# A nanobody against glycine cleavage system H protein

The starting design is a 114-residue nanobody that uses all three CDR loops and part of its framework to sit against the lipoate-binding glycine cleavage system H protein of Levilactobacillus.

Target sequence: MIDRLETSADALWLTPQAPGIVRLGFADNGRELVGPVKHLTWQTQTGRVNLGDPFLMVEGTKETIVLRFPLAGRIKQINPDLVAHPEWLDTHNDARDWMVDLDDE

Starting binder: QVQLVESGGGLVQAEGSLRLSCLVSGDTSDIVLMGWYRQAPGKQREFVARITSSGNIKYADSVRGRFTISKDNSKKTLYLQMGSLQPEDTAVYYCRLEGRDSYWGQGTQVTVSS

Structure prediction before any mutation:
Amino acid sequence: MIDRLETSADALWLTPQAPGIVRLGFADNGRELVGPVKHLTWQTQTGRVNLGDPFLMVEGTKETIVLRFPLAGRIKQINPDLVAHPEWLDTHNDARDWMVDLDDE
Amino acid sequence: QVQLVESGGGLVQAEGSLRLSCLVSGDTSDIVLMGWYRQAPGKQREFVARITSSGNIKYADSVRGRFTISKDNSKKTLYLQMGSLQPEDTAVYYCRLEGRDSYWGQGTQVTVSS
């Protein structure tokens, strides 16, 4: 299991969605690290969070990583389908491999 | 394509100060996070400081109160003002921008002698 802030940051992409809203998703560095994704466990799904708070444990065939927030904010929504569809993180489909929308208040 | 060039490193005595600069070129419209990392010999790269596009700032505990991150959007430059430097601050310092893609500078050496 890998649980380092820099490694988590490399595994994420970030996109602006609206003024003050940032979408977090799964990046290719994360896919390379964990291999095909087997299981996902949400650590934090709602509320206000700080830099470094855990939000998703990603278990792949090669490695397990804990993803941590790269910035502070308030969780606006999570991708509700990911636990039932962990394999969506293996795709390059932004409609499927997004994880959290965060309001950076 | 975004390119990052650090400058301002050098040799300084303990308790001294340095100001690092990171000049940014290219399209930064998708950038959400701007920050500084450092890597000491034989160690893994570690987080130092971060500022968001909205201006929110965080520091590593080891540098809080001694270092200040800032940005100047008109000059497209990210800064790290380092004060009260100690030998353990010796490292190569990298700027990083994060958004849809992540970008690293080449690094600038900071050496703090006792």

Every structure here, and every gain, loss or lack of change in binding, is estimated by computation rather than measured. Residues are numbered sequentially along each chain, not by an antibody scheme.

In CDR1, Val32 and Leu33 cover a hydrophobic patch formed by target Leu14, Val22, Pro70 and Leu71. CDR2 runs from target Leu51 past Pro70 to Asp104. In CDR3, the backbones of Gly99 and Arg100 hydrogen-bond to the strand carrying target Leu14, while Arg96 forms a salt bridge with target Asp10. Framework residues Gln44, Arg45 and Phe47 meet target Arg4, Glu6 and Leu51, respectively.

Each step applies one or more mutations to the best design so far, called the baseline.

## The loops around target Leu14 and Pro70

Step 1 puts isoleucine in place of Leu33, tryptophan in place of Arg50 and aspartate in place of Asn56. In this model, the mutations appear to leave the nanobody worse at binding. In the baseline, Leu33 rests on the hydrophobic patch, while Arg50 and Asn56 hydrogen-bond to the backbones of target Pro70 and Asp104. The variant cannot be placed reliably, so the cause remains open.

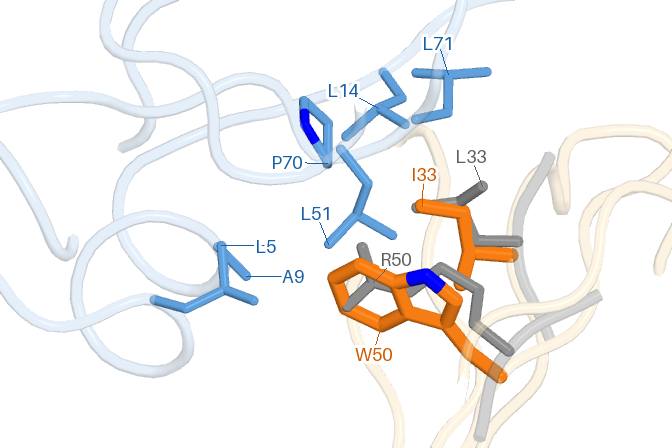
Tryptophan in place of Arg50 and isoleucine in place of Leu33, with old side chains gray, new ones orange and target residues, including Leu14, Leu51 and Pro70, blue. The close-ups each come from a single predicted structure, whose polar contacts are dashed; only those that persist from model to model count as bonds in the text.

The step 2 variant, with serine in place of Asp30, leucine in place of Val32 and tryptophan in place of Arg100, shows far poorer predicted binding. Asp30 only grazes the target, but Val32 lies against target Leu14 and Val22, and Arg100 covers target Trp13 and Thr15 while pairing with Asp94. Bulkier replacements may fit badly, although no dependable pose is available to check this.

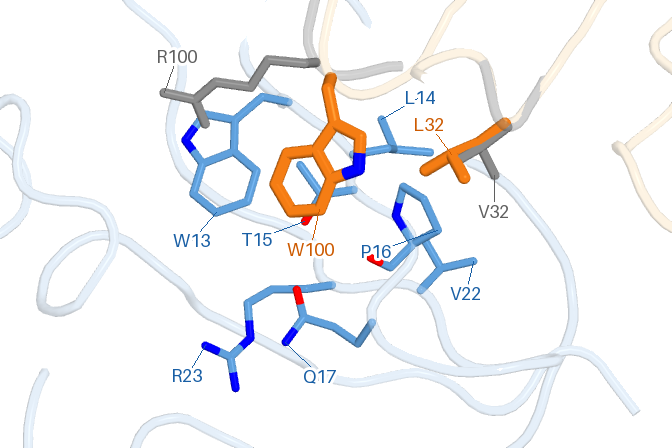
Tryptophan in place of Arg100 and leucine in place of Val32, overlaid on the earlier pose near target Trp13, Leu14, Thr15 and Val22.

Once phenylalanine is in place of Gly99, in step 3, affinity is expected to be much lower. Glycine, lacking a side chain, comes close enough to bond backbone to backbone with target Leu14. The variant's position is uncertain, but a ring plausibly obstructs that approach.

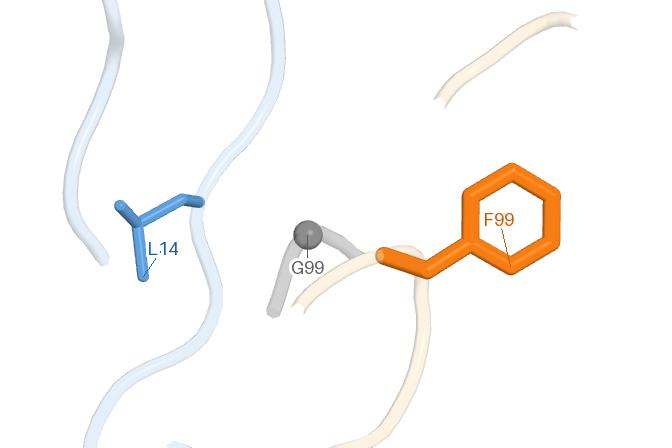
Phenylalanine in place of Gly99, overlaid on the earlier pose beside target Leu14.

Step 4 assesses asparagine in place of Arg50, and the binder is predicted to outperform the baseline by a wide margin. The shorter amide keeps the hydrogen bond to the backbone of target Pro70 but gives up contact with Leu51. Elsewhere, binder Phe47 gains target Leu5, and binder Leu33 loses target Leu71. A compact side chain may let the framework settle better in this setting. This variant becomes the baseline.

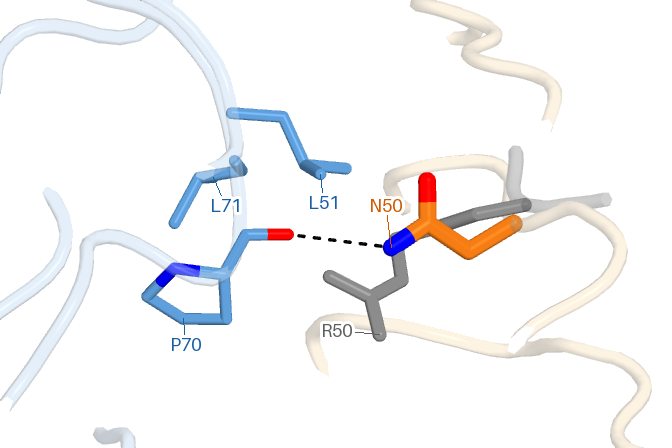
Asparagine in place of Arg50, with target Leu51, Pro70 and Leu71.

Step 5 brings phenylalanine in place of Val32, arginine in place of Asn50 and leucine in place of Glu98; relative to the baseline, computed binding deteriorates sharply. Phe32 reaches target Leu71 and Asp104 but leaves Thr15 and Pro16, while Leu98 finds target Leu14. Position 50 loses its bond to target Pro70, and binder Leu33 comes away from target Leu14 and Pro70. The new contacts seem a poor trade, though no single mutation can be blamed.

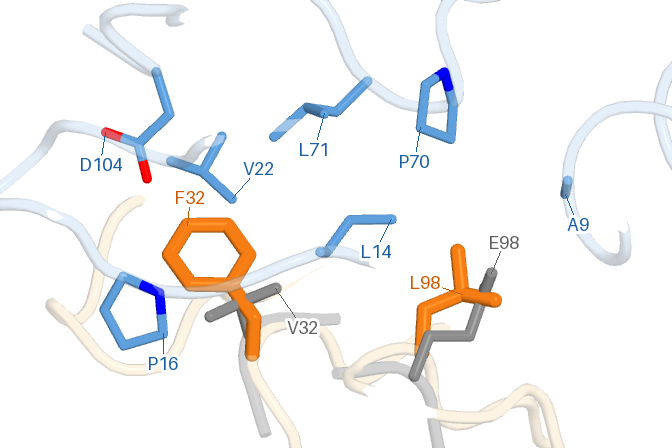
Phenylalanine in place of Val32 and leucine in place of Glu98, near target Ala9, Leu14, Val22 and Leu71.

In step 6 the binder carries glycine in place of Ser54 and roughly matches the baseline in predicted binding. The serine's hydrogen bond to target Asp104 disappears, with nothing lasting to replace it. Such a bond may be worth little when water can satisfy both partners. The baseline keeps serine.

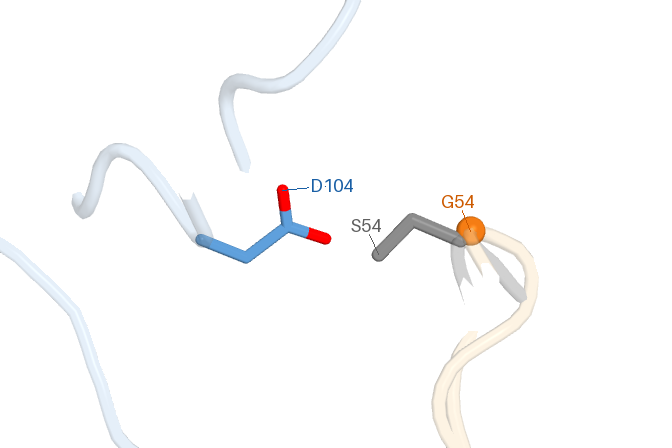
Glycine in place of Ser54, beside target Asp104.

In the model for step 7, tryptophan in place of Gly99 appears to leave the nanobody far worse at binding. The backbone bond to target Leu14 is lost, and the new residue merely brushes Trp13 and Leu14. As with phenylalanine, bulk probably holds the loop away from the strand.

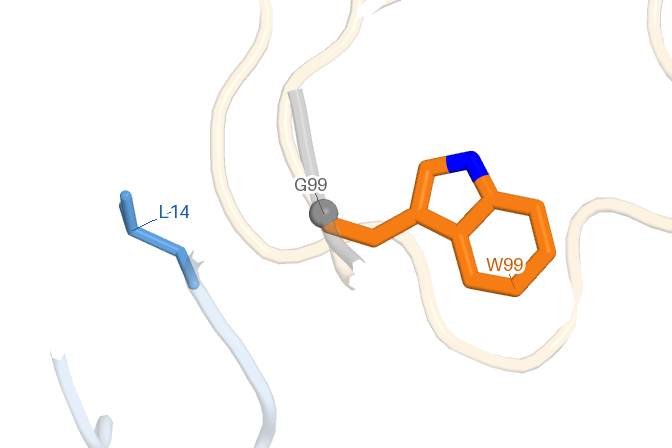
Tryptophan in place of Gly99, beside target Leu14.

## The hydrophobic patch and its borders

The step 8 variant, with proline in place of Val32, threonine in place of Leu33 and aspartate in place of Lys58, shows much poorer computed binding. Val32 and Leu33 normally cover the patch around target Leu14, and Lys58 leans on target Leu51. Proline restricts the backbone and threonine offers less nonpolar surface, so CDR1 may suffer, but the variant has no trustworthy pose to confirm it.

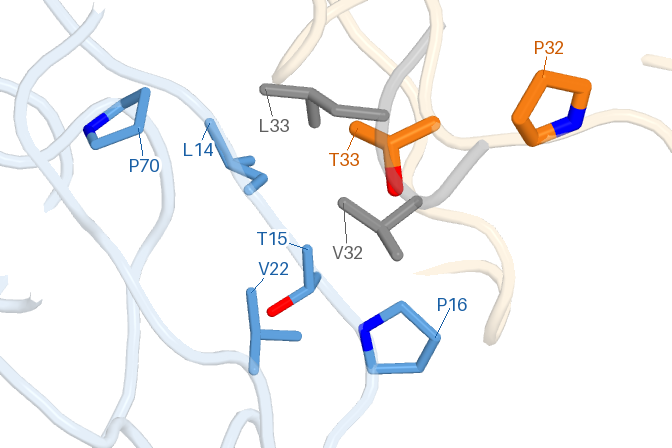
Proline in place of Val32 and threonine in place of Leu33, overlaid on the earlier pose near target Leu14, Val22 and Pro70.

Once step 9 puts phenylalanine in place of Ser54, threonine in place of Glu98 and methionine in place of Gly99, affinity is predicted to be far lower. The bonds from Ser54 to target Asp104 and from Gly99 to target Leu14 are at stake, whereas Glu98 hardly reaches target Ala9. The pose is unresolved, though the result fits the earlier trouble with large residues at position 99.

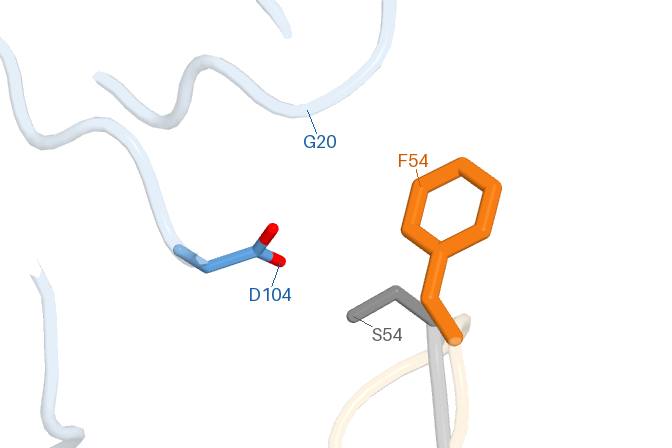
Phenylalanine in place of Ser54, overlaid on the earlier pose near target Gly20 and Asp104.

Step 10 assesses phenylalanine in place of Leu33, and the binder falls well short of the baseline in modelled binding. The ring retains target Leu14 and Pro70 and adds Leu71. However, binder Asn50 loses its bond to Pro70, and binder Phe47 loses target Leu5. A larger hydrophobic residue can apparently gain contact locally while unseating other parts of the interface.

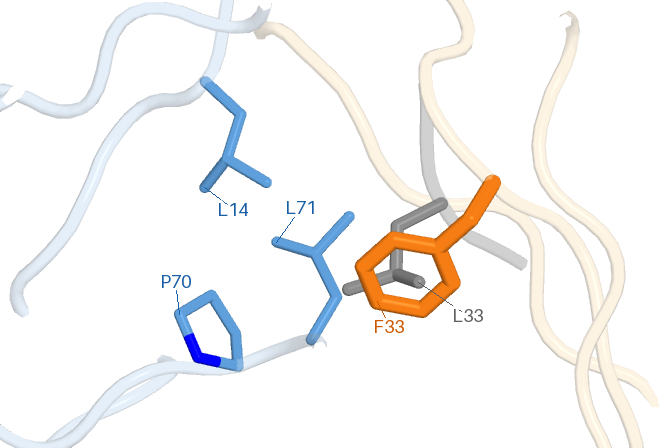
Phenylalanine in place of Leu33, with target Leu14, Pro70 and Leu71.

## CDR2 between target Leu51 and Asp104

Step 11 brings arginine in place of Asn50, serine in place of Thr52 and aspartate in place of Lys58; relative to the baseline, predicted binding improves greatly. Arg50 lies along target Leu51 and Pro70, keeping the backbone bond. Ser52 exchanges threonine's contact with target Leu71 for a hydrogen bond to Asp104, and Asp58 still meets Leu51. In the framework, Arg45 moves from target Glu6 to a salt bridge with Asp10, and Phe47 gains a backbone hydrogen bond with Glu6.

All three mutations are carried forward. Since Arg50 is the original residue, the advantage over the starting design belongs to Ser52 and Asp58, in unknown shares. The value of arginine at position 50 may therefore depend on its neighbours; one possibility is that it prefers a nearby negative charge to another positive one.

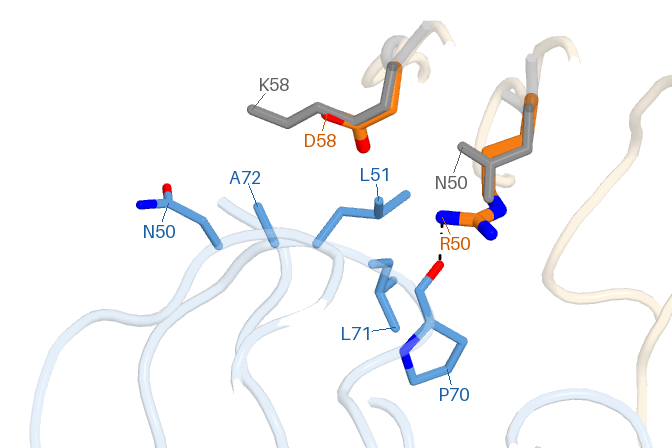
Arginine in place of binder Asn50 and aspartate in place of Lys58, near target Leu51, Pro70 and Leu71.

In step 12 the binder carries threonine in place of Ser52, lysine in place of Asp58 and glutamate in place of Asp101, and is predicted to bind far less well than the baseline. Position 52 swaps its bond to target Asp104 for contact with Leu71, position 58 stays on target Leu51, and binder Phe47 loses target Leu5. Neither residue at 101 makes lasting contact, so the CDR2 reversions are the likelier cause.

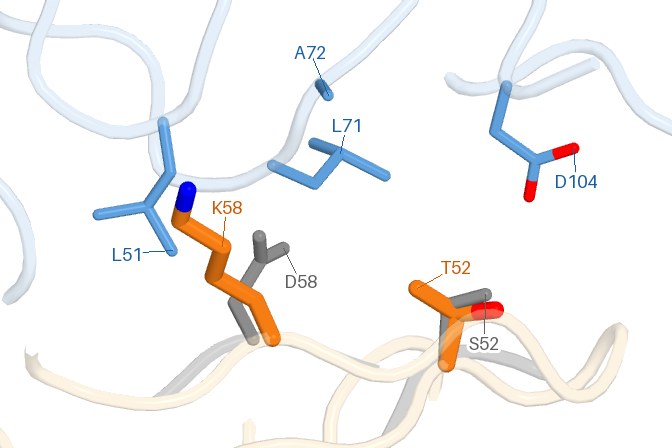
Threonine in place of Ser52 and lysine in place of Asp58, with target Leu51, Leu71 and Asp104.

In the model for step 13, phenylalanine in place of Val32, serine in place of Asn56 and tyrosine in place of Asp101 appear to leave binding much weaker. Ser56 preserves the bond to the backbone of target Asp104, and Tyr101 does not engage the target. Phe32 again leaves target Thr15 and reaches Leu71 and Asp104, while the framework contacts around target Glu6 rearrange. The ring at 32 is a reasonable suspect, but it has not been tested alone.

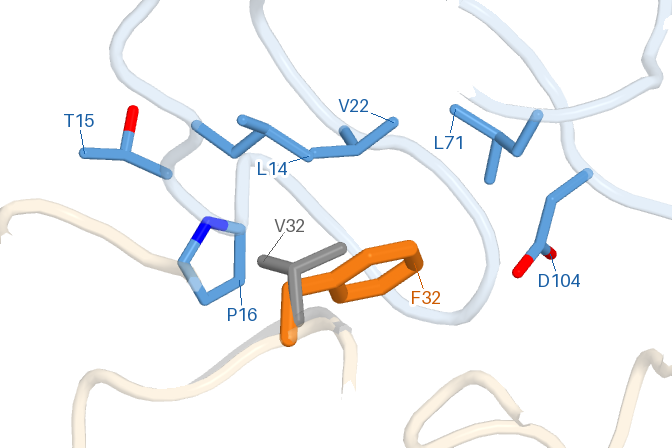
Phenylalanine in place of Val32, near target Leu14, Val22, Leu71 and Asp104.

The step 14 variant, with arginine in place of Ser52, shows far poorer predicted binding. Locally it looks attractive, touching target Leu71, bonding to the backbone of Ala72 and forming a salt bridge with Asp104. Yet binder Leu33 loses target Pro70, and binder Arg45 loses its links to target Arg4 and Asp10. Accommodating the long side chain may shift the whole nanobody.

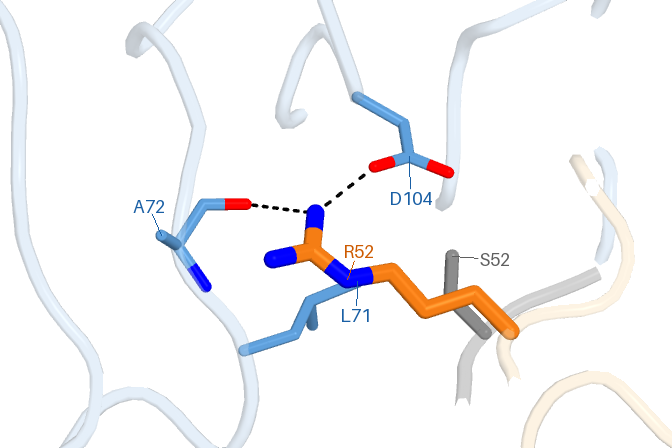
Arginine in place of Ser52, with target Leu71, Ala72 and Asp104.

## The target strand and the interface rim

Once glutamine is in place of Arg100, in step 15, affinity is expected to stay about the same. Glutamine retains the contacts with target Trp13 and Thr15 and the backbone bond to Leu14, losing only the salt bridge to Asp94. That charge pair seems to contribute little. The baseline keeps arginine.

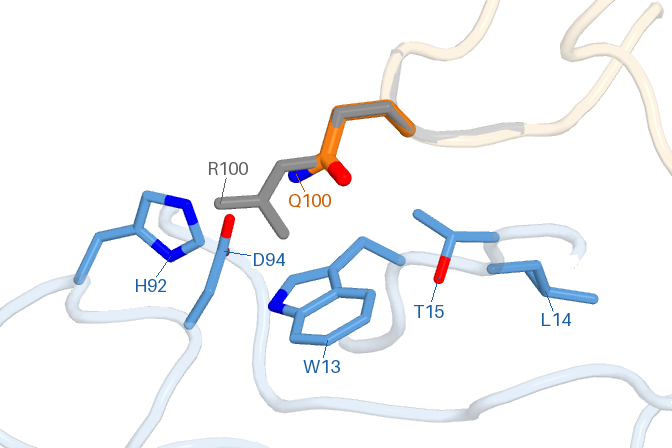
Glutamine in place of Arg100, near target Trp13, Leu14, Thr15 and Asp94.

Step 16 assesses glycine in place of Ser54, threonine in place of Asp58 and serine in place of Gly99, and the binder is predicted to underperform the baseline severely. Gly54 loses the hydrogen bond to target Asp104, while Thr58 still meets target Leu51 and Ser99 still bonds to target Leu14. The framework loses contacts with target Arg4 and Asp10. These changes do not reveal which mutation is responsible.

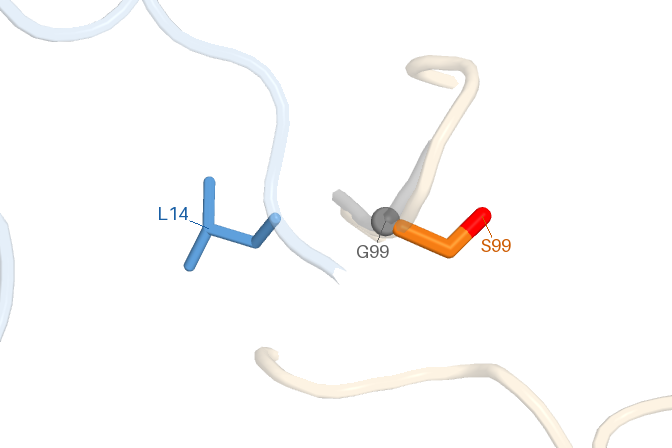
Serine in place of Gly99 in the combined variant, beside target Leu14.

Step 17 brings serine in place of Gly99 alone; relative to the baseline, computed binding is essentially unchanged. The backbone bond to target Leu14 survives, suggesting that a small side chain fits, although binder Arg45 loses its salt bridge to target Asp10. Glycine stays in the baseline. Since glycine at 54 is also tolerated on an earlier baseline, the loss in step 16 may come from Thr58 or from the combination.

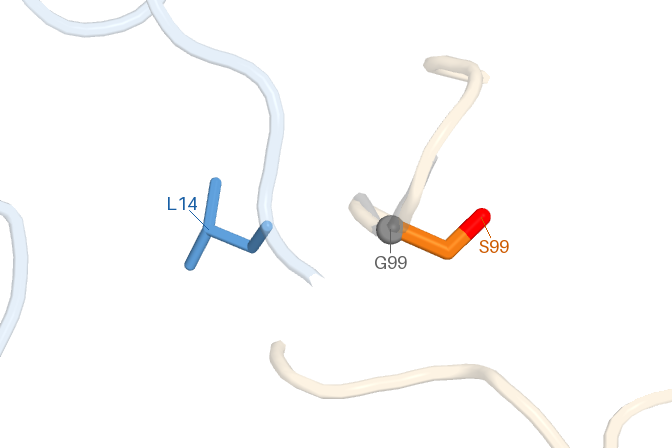
Serine in place of Gly99 alone, beside target Leu14.

In step 18 the binder carries histidine in place of Asp30 and is about level with the baseline in predicted binding. Either residue only skims target Leu14 and Pro16. The bridge from binder Arg45 to target Asp10 again disappears without evident cost, so its loss alone probably cannot explain the earlier large declines. The mutation is not kept.

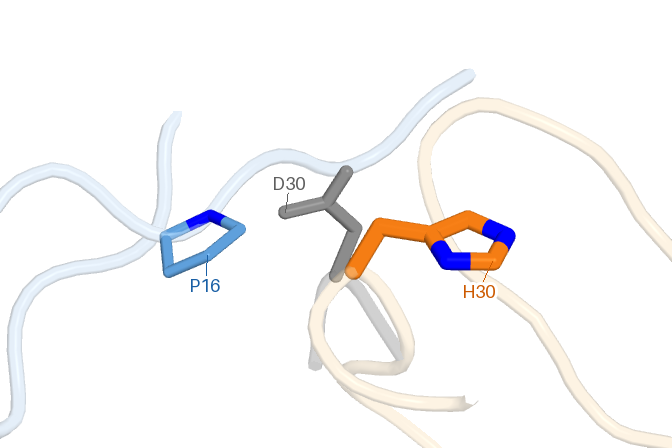
Histidine in place of Asp30, beside target Pro16.

## The interface as a whole

The best design comes from step 11 and differs from the start only by serine in place of Thr52 and aspartate in place of Lys58. Its interface is modelled with confidence, and its predicted binding is far better than that of the starting design.

Final binder: QVQLVESGGGLVQAEGSLRLSCLVSGDTSDIVLMGWYRQAPGKQREFVARISSSGNIDYADSVRGRFTISKDNSKKTLYLQMGSLQPEDTAVYYCRLEGRDSYWGQGTQVTVSS

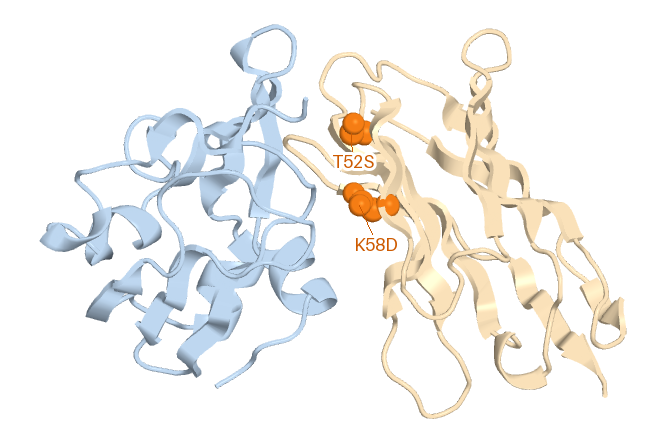
The final complex, with the target pale blue, the binder pale orange and the changed side chains, Ser52 and Asp58, as orange spheres.

The predictions favor moderately sized aliphatic residues, Val32 and Leu33, on the target's hydrophobic patch. Along the target strand, they favor backbone hydrogen bonds to Leu14, with glycine or serine at binder position 99 and arginine or glutamine at 100. Binder Phe47 against target Leu5, Glu6 and Leu51, and binder Arg96 paired with target Asp10, also support the modelled interface, though neither is tested by mutation.

In CDR2, the favored combination is a small hydroxyl side chain at 52 facing target Asp104, aspartate at 58 beside target Leu51, and arginine at 50 bonding to the backbone of target Pro70. With the original Thr52 and Lys58, asparagine is preferred at 50. Binder positions 30 and 54 each tolerate the substitution tried alone.

The predictions chiefly disfavor added bulk at binder positions 33, 52 and 99, and possibly at 32. Even where a larger side chain gains contacts of its own, it tends to cost others across the interface.